Substitutions in a minibinder against a cyanovirin-N domain-containing protein

The target was a cyanovirin-N domain-containing protein from Pleosporineae.

Target sequence: MKFSTSLIILTSAVTGAMAEGCYSGGQAWATDACLNDFKNAIRDLCNNGVLGGYFNNGGYKSACANCRSSGIRVDLGVGWKGQGALSLNNGDCAKELSGLLDRCYRGGEHTNADWYFYADPNTTNNGRC

Starting binder: QNTIYFDIYKDPDGDLIVFAWFDRPDVSGTMKFSKDVDIDKVIEELIKDFKKDDANAKIFIYQ

Here is the predicted structure of the unmutated complex.
């Protein structure tokens, strides 16, 4: 019996666990009005240190904000996966999170240089934080 | 002028948790710092970060 089972294995590891990409399911952003509300909240939360600013190693920050005109909310997260304590620049925080709203119809996640970001539209708790 | 509230406590693993909320409805946040952190340093940095955004901010801290 002879089967050329060569390269078996190169499958799942390639696709799996890289905390990266647009979500394929779930709630979408719905309207331009909601996107504006969420981008304004992202800017404010990055600038005031609730999502940006000071982290220690393994630090993680999350937040929630509402759309005023619809029953959806955004869940946001920022993680520092590197070593030591440092601060995330306000503009970089806002650019990375708002970029997910721009490129990902149903939200998404992205890692850049040991920084993890996610933005996820939800209807949890009737879209309220 | 903005007001922010920080509720600071430890989780079961010993990590420092800061829950943040505002007078405005429907915005809140949670921050986690690893358990080896100096709590006073975290408070100092959080105050500094928030006051960069609004130098006249009111900040309330509950431990």
């Amino acid at each position: 019996m002879k089967f050329s089972t060569s390269l078996i294995i190169l499958t799942s590891a390639v696709t799996g666990a890289m905390a990266e990409g647009c979500y394929s399911g779930g709630q979408a952003w719905a309207t331009d009005a909601c996107l504006n509300d969420f981008k304004n909240a992202i800017r404010d939360l990055c600038n005031n240190g609730v999502l940006g600013g000071y982290f220690n190693n393994g630090g993680y920050k999350s937040a929630c904000a509402n759309c005023r005109s619809s029953g959806i909310r955004v869940d946001l997260g920022v993680g520092w996966k590197g070593q030591g304590a440092l601060s995330l620049n306000n503009g970089d925080c806002a650019k990375e999170l708002s970029g997910l709203l721009d490129r990902c119809y149903r939200g998404g996640e992205h890692t850049n240089a040991d920084w993890y970001f996610y933005a996820d539209p939800n209807t949890t708790n009737n879209g309220r934080c | 002028q903005n007001t922010i509230y920080f509720d600071i406590y430890k989780d079961p693993d010993g990590d420092l948790i800061v829950f943040a909320w505002f007078d405005r409805p429907d915005v809140s946040g949670t921050m986690k710092f690893s358990k080896d952190v100096d709590i006073d340093k975290v408070i100092e940095e959080l105050i500094k970060d928030f006051k960069k955004d609004d130098a006249n901010a009111k900040i309330f801290i509950y431990q």

All structures and outcomes were computed rather than measured, with each substitution's effect inferred from a model of the complex.

In round 1, the predicted affinity conferred by S28I and F33V, both in the binder's third strand, trailed far behind that of the starting design. S28 had shared a backbone hydrogen bond with target C64, and F33 had packed against target Y54 and N56. Their replacements only grazed the target, the pose shifted, and binder S34 lost its hydrogen bonds to target N56. Neither substitution could be blamed individually.

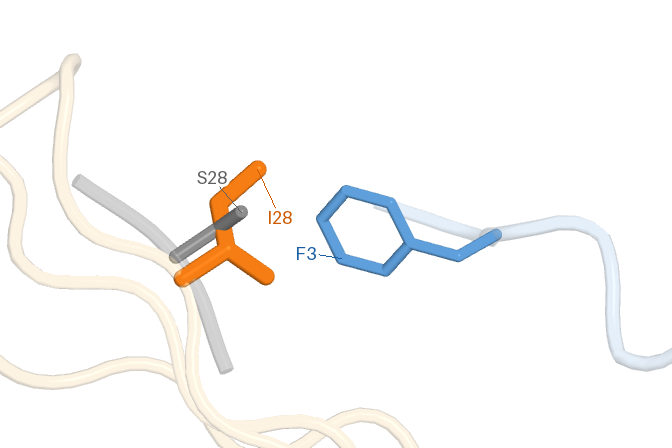
S28I near target F3, with the old binder laid onto the new pose, the old side chain gray, the new one orange and the target blue. Only one of the repeated predictions is pictured each time, with dashes for its possible hydrogen bonds; the discussion ignores those that don't recur across predictions.

Under round 2's M31W in the third strand and D53L in the helix, predicted binding was far worse. M31 had rested against target K61, and D53 against target N47 and N48. The new complex could not be modelled reliably, leaving no contacts to interpret.

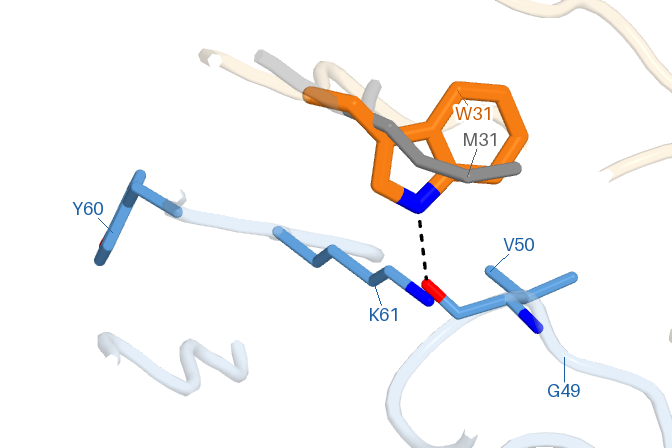
M31W with target G49, V50, Y60 and K61.

In round 3, the helix substitution D49G weakened predicted binding. The aspartate had hydrogen-bonded to the backbone of target Y54, whereas glycine merely brushed target N47 and N48. Glycine also tends to loosen helices, which may have contributed.

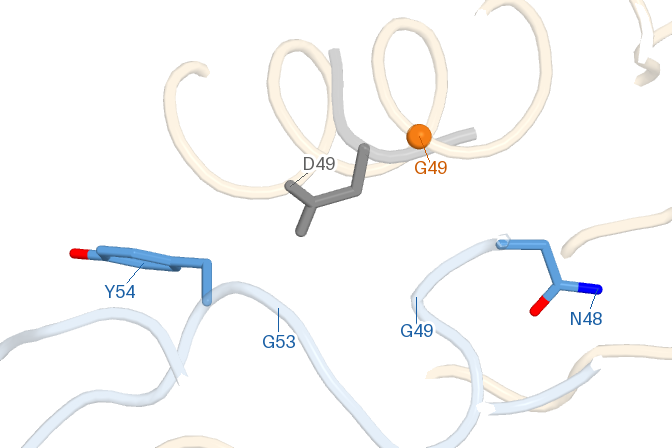
D49G with target N48, G49, G53 and Y54.

For this binder, round 4's D49E hindered predicted binding. Glutamate kept the charge but, being one carbon longer, lay against target G49 instead of bonding to the target's Y54 backbone. Charge alone apparently did not suffice.

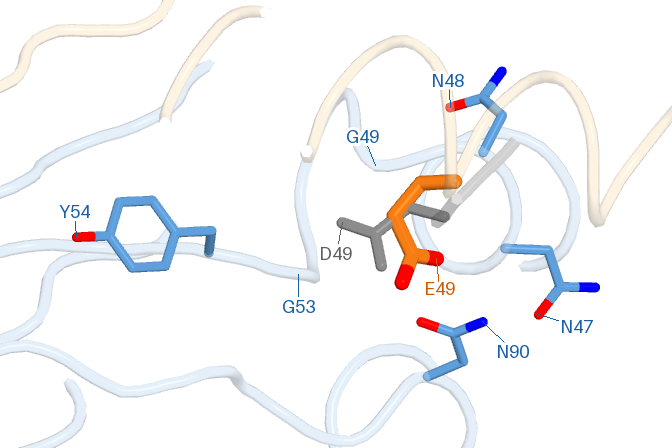
D49E with target N48, G49, G53 and Y54.

Round 5 set F33W and the helix substitution F50W against the working design, and predicted binding was weaker. W33 kept the contacts with target Y54 and N56 and added target K61, while W50 lay against target N48 as F50 had. Binder S34 traded its hydrogen bonds to target N56 for one to N57, suggesting that the extra bulk displaced its loop.

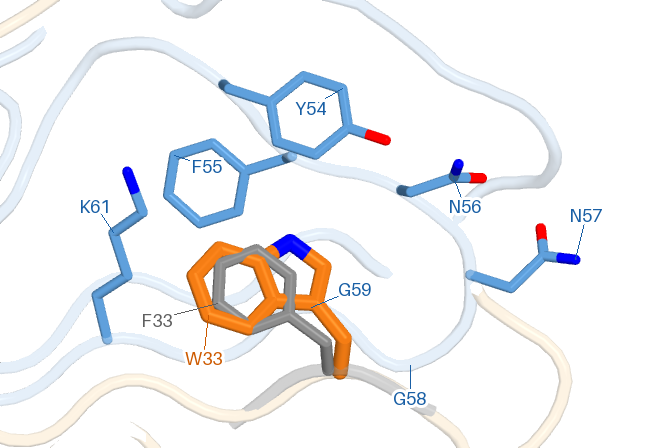
F33W with target Y54, N56, N57 and K61, the old binder laid onto the new pose.

In round 6, the predicted affinity conferred by D49W and F50L roughly equalled that of the working design. Tryptophan gave up the hydrogen bond to target Y54 but spread over target G49, G53 and N90, which may have compensated. Leucine kept the contact with target N48.

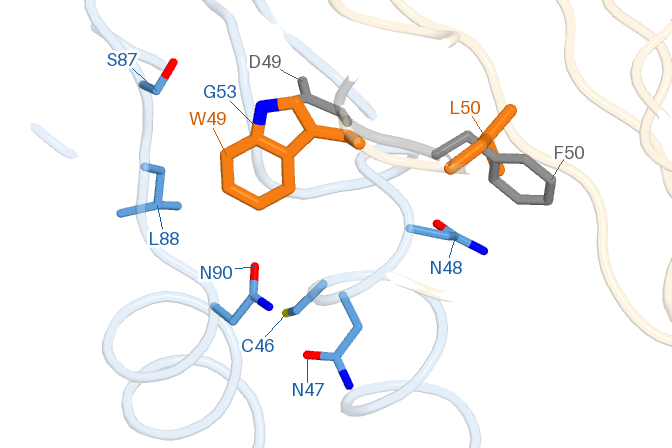
D49W and F50L with target N47, N48, G53 and N90.

Under round 7's F33S, predicted binding was far worse. Serine hydrogen-bonded to target N56 but left the ring of target Y54, as did binder K41, and binder S34 lost its bonds to target N56. A new salt bridge between binder R24 and target D44 did not make up the loss. The phenyl ring seemed to hold this end of the interface together.

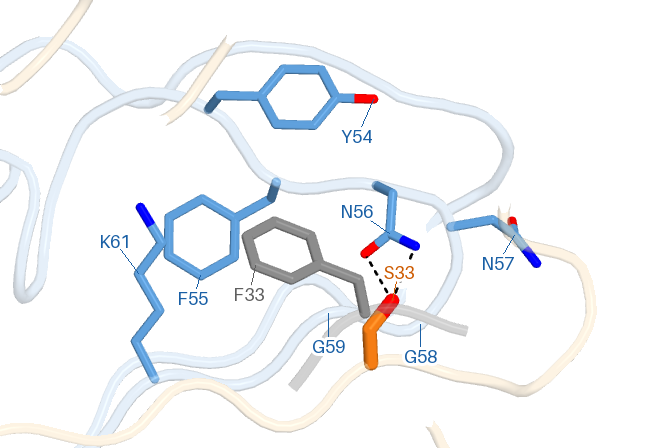
F33S with target Y54, F55, N56 and K61.

In round 8, F50I left predicted binding essentially unchanged. Isoleucine made only glancing contact with target N48, while binder F22 gained contact with target L45. The ring at position 50 appeared dispensable.

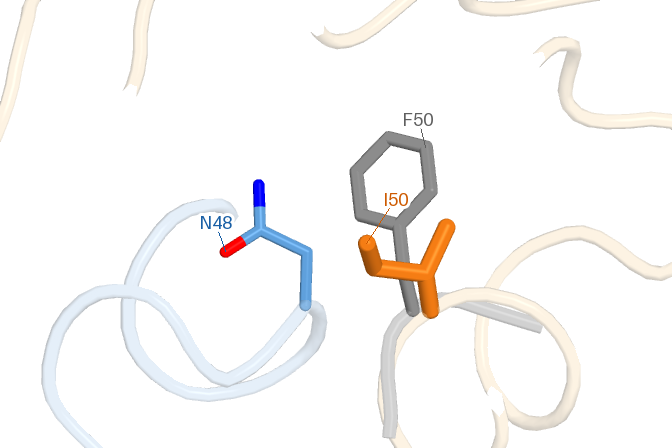
F50I with target N48.

For this binder, round 9's F50A helped predicted binding, and the variant became the working design. Alanine hardly reached target N48, but binder I4 now packed against that residue, binder A20 against target V50, and binder D49 against target G53. Removing the ring probably let the surrounding surfaces settle closer.

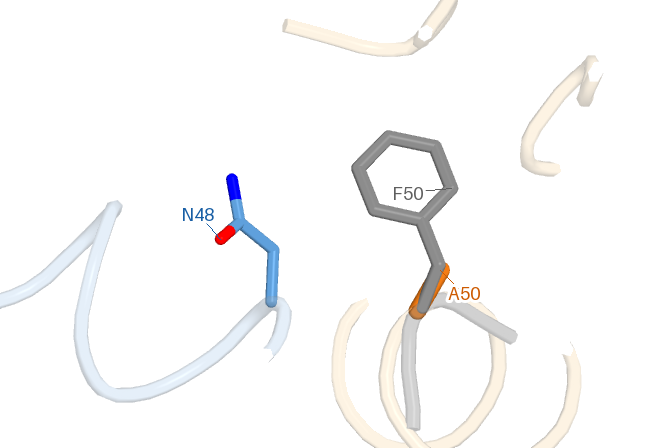
F50A with target N48.

Round 10 compared A50G with the new working design, and predicted binding was weaker. Like alanine, glycine only skimmed target N48, but binder D49 lost its contact with target G53 and its hydrogen bond to target Y54. Alanine may have supplied helical stability that glycine could not.

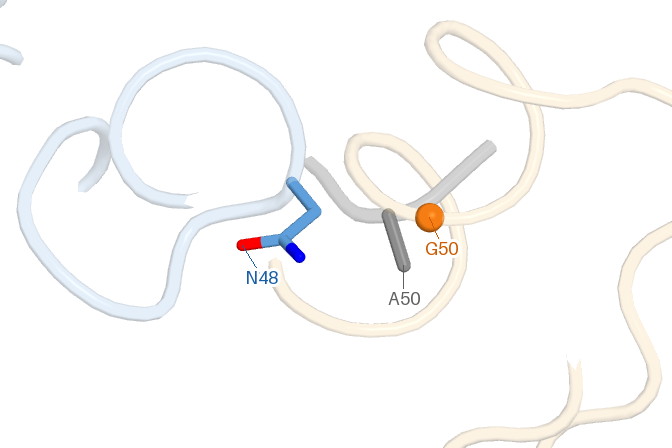
A50G with target N48.

In round 11, the predicted affinity conferred by D26E, in the loop before the third strand, about matched that of the working design. Both residues lay against target N66 and bonded to it backbone to backbone, an interaction that depends little on side-chain length.

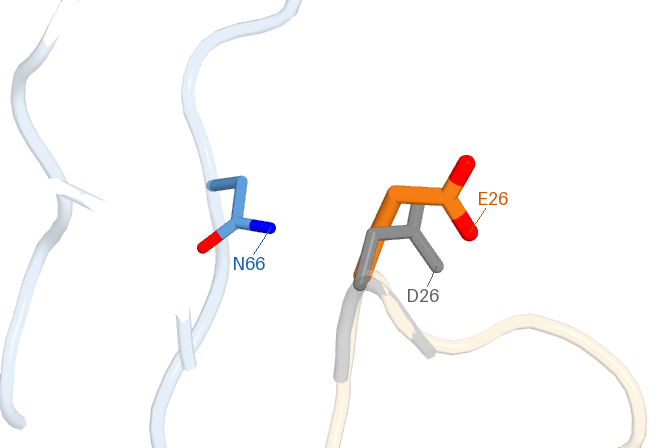
D26E with target N66.

Under round 12's F33N and the helix substitution K52Q, predicted binding was far worse. N33 lost the packing against target Y54 and only grazed target N56 and G59, while Q52 lost lysine's faint contact with target N90. Binder I4 and A20 lost their contacts, and binder S34 a bond to target N56. The resemblance to F33S pointed toward position 33, though the pair was not separated.

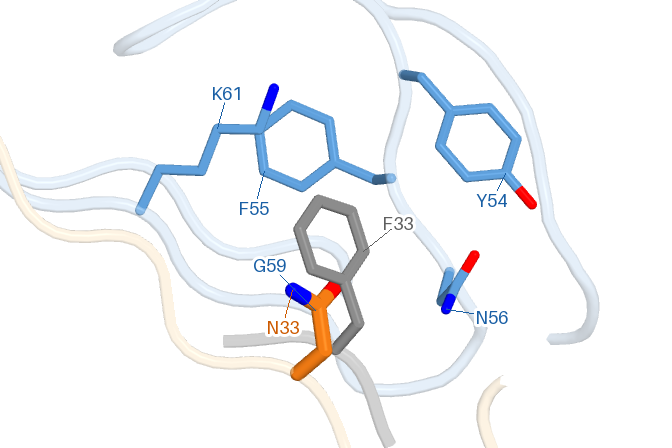
F33N with target Y54, N56 and G59.

In round 13, F33M with the helix substitution E45K greatly weakened predicted binding. Both new residues still touched target Y54, and M33 also reached target N56, yet binder S34 lost hydrogen bonds to target N56 and N57. Either methionine's flexibility or the charge reversal could have been responsible.

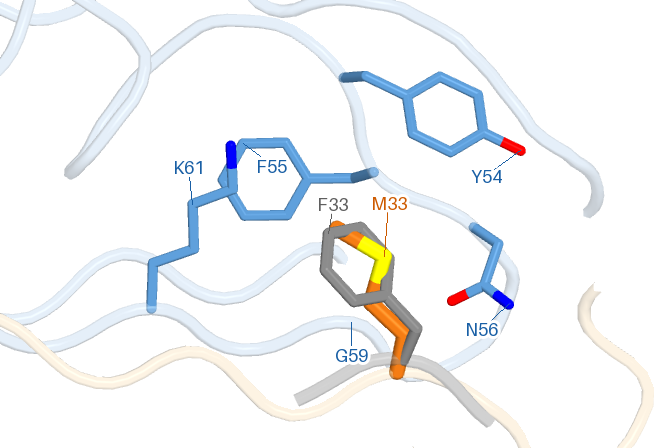
F33M with target Y54, N56 and K61.

For this binder, round 14's D53Q was predicted to be roughly binding-neutral. Glutamine kept the packing against target N47 and N48 and added hydrogen bonds to target D44. These brought no clear gain, perhaps because exposed polar groups bond just as well to water.

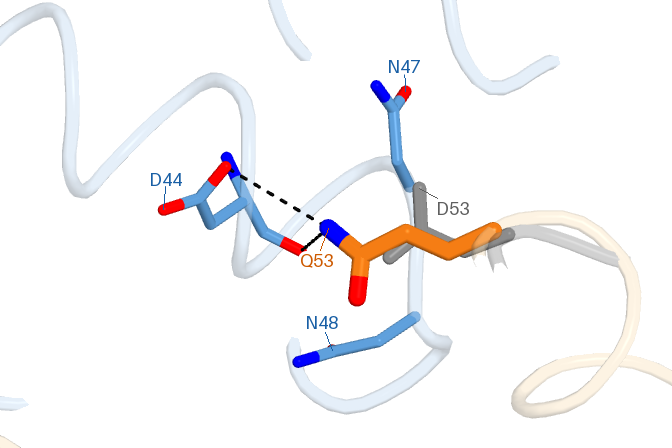
D53Q with target D44, N47 and N48.

Round 15 set D53Q plus A57V, in the fourth strand, against the working design, and predicted binding was stronger. Both were carried forward. Q53 lay against target N47 and N48, while position 57 made no lasting target contact before or after. Binder F33 gained target K61, binder V42 gained target Y54, and binder D49 moved onto target N48, losing its bond to Y54. Since D53Q alone had been neutral, valine seemed to matter, alone or with glutamine. It suits strands and may have firmed up the binder's fold.

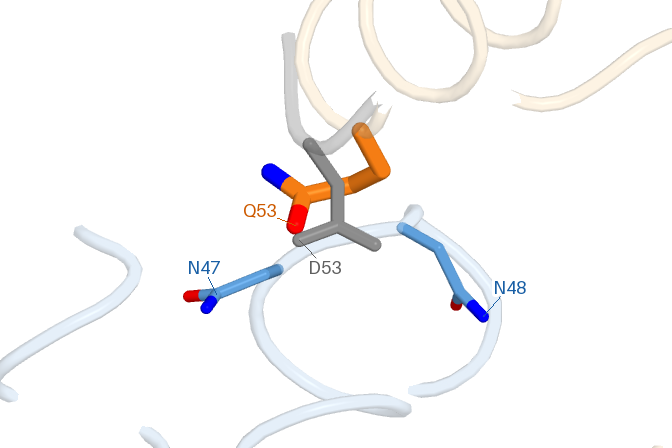
D53Q with target N47 and N48, the old binder laid onto the new pose.

In round 16, the predicted affinity conferred by S28K and A50F fell far below that of the working design. K28 kept the backbone bond to target C64 and reached target C129. The restored F50 pressed against target N48 and V50, while binder I4 and A20 lost those same contacts, reversing gains from round 9.

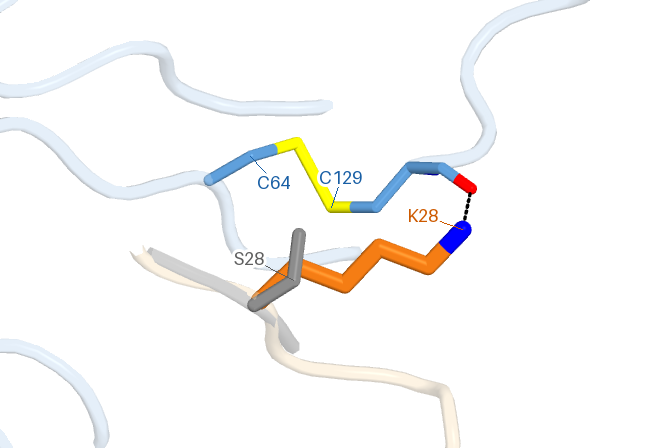
S28K with target C64 and C129.

Under round 17's helix substitutions K41R and D49A, predicted binding was largely unaffected. Arginine lay against target Y54 as lysine had. Alanine kept target N48 but lost target G49, which binder L46 picked up. In this setting, position 49 apparently needed no acidic group.

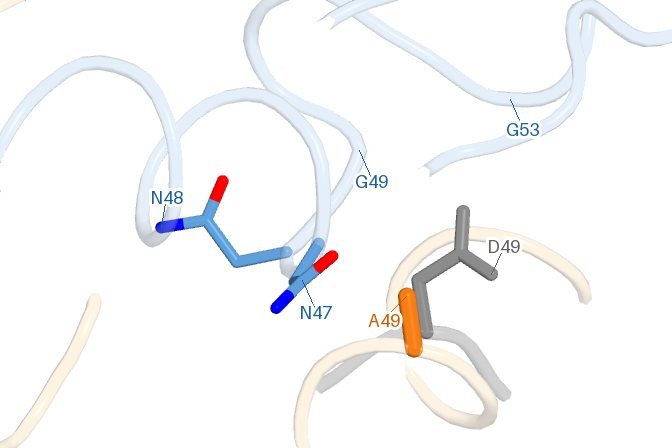
D49A with target N47, N48, G49 and G53.

In round 18, S28K alone left predicted binding about the same. The backbone bond to target C64 persisted, and packing and hydrogen bonding to target C129 added no clear benefit. This implicated A50F in the large loss of round 16.

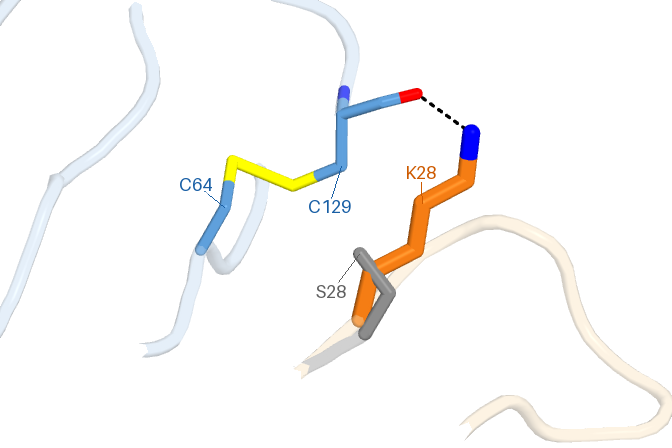
S28K with target C64 and C129.

For this binder, round 19's S28K with K41R was predicted to be close to binding-neutral. K28 again reached target C129, R41 stayed against target Y54, and binder V27 gained target A65. Both long, basic side chains seemed merely tolerated.

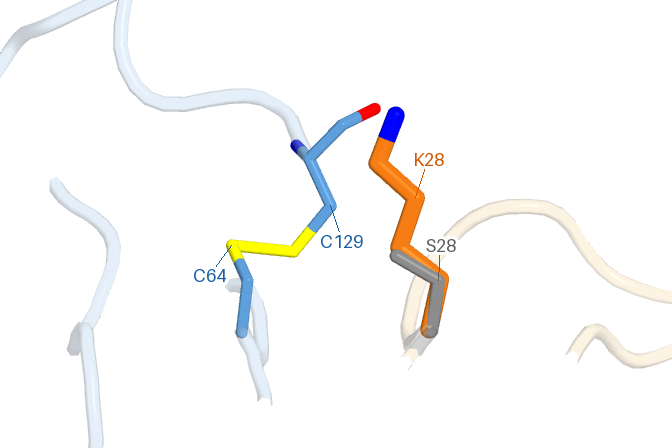
S28K with target C64 and C129.

The best design was that of round 15, carrying F50A, D53Q and A57V. It was predicted to bind better than the starting design, with a confidently modelled interface.

Final binder: QNTIYFDIYKDPDGDLIVFAWFDRPDVSGTMKFSKDVDIDKVIEELIKDAKKQDANVKIFIYQ

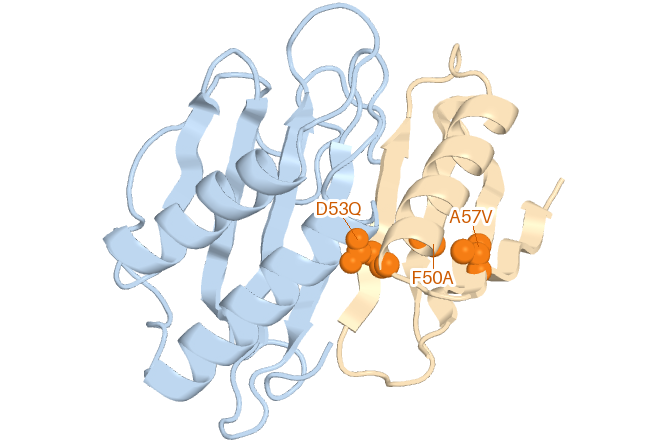
The final complex, with the target pale blue, the binder pale orange and the substituted side chains as orange spheres.

Against this target, the predictions favored an exposed strand edge, with binder positions 26, 28, 30 and 32 bonding backbone to backbone with target N66, C64, S62 and Y60. Beside it, hydrophobic V27 and M31 of the binder covered target L45, V50 and K61. Phenylalanine was preferred at position 33, joining binder K41, V42 and E45 around target Y54, while binder S34 and D36 supplied hydrogen bonds to target N56. Position 50 did best with alanine, which seemed to leave room for binder I4 and A20 to meet target N48 and V50. Glutamine at 53 was favored together with valine at 57.

The predictions argued against replacing binder F33, especially with a small polar residue, and against restoring a ring at 50, placing glycine at 49 or 50, or using glutamate at 49. Extra hydrogen bonds to target D44 or C129 brought no clear predicted gain by themselves.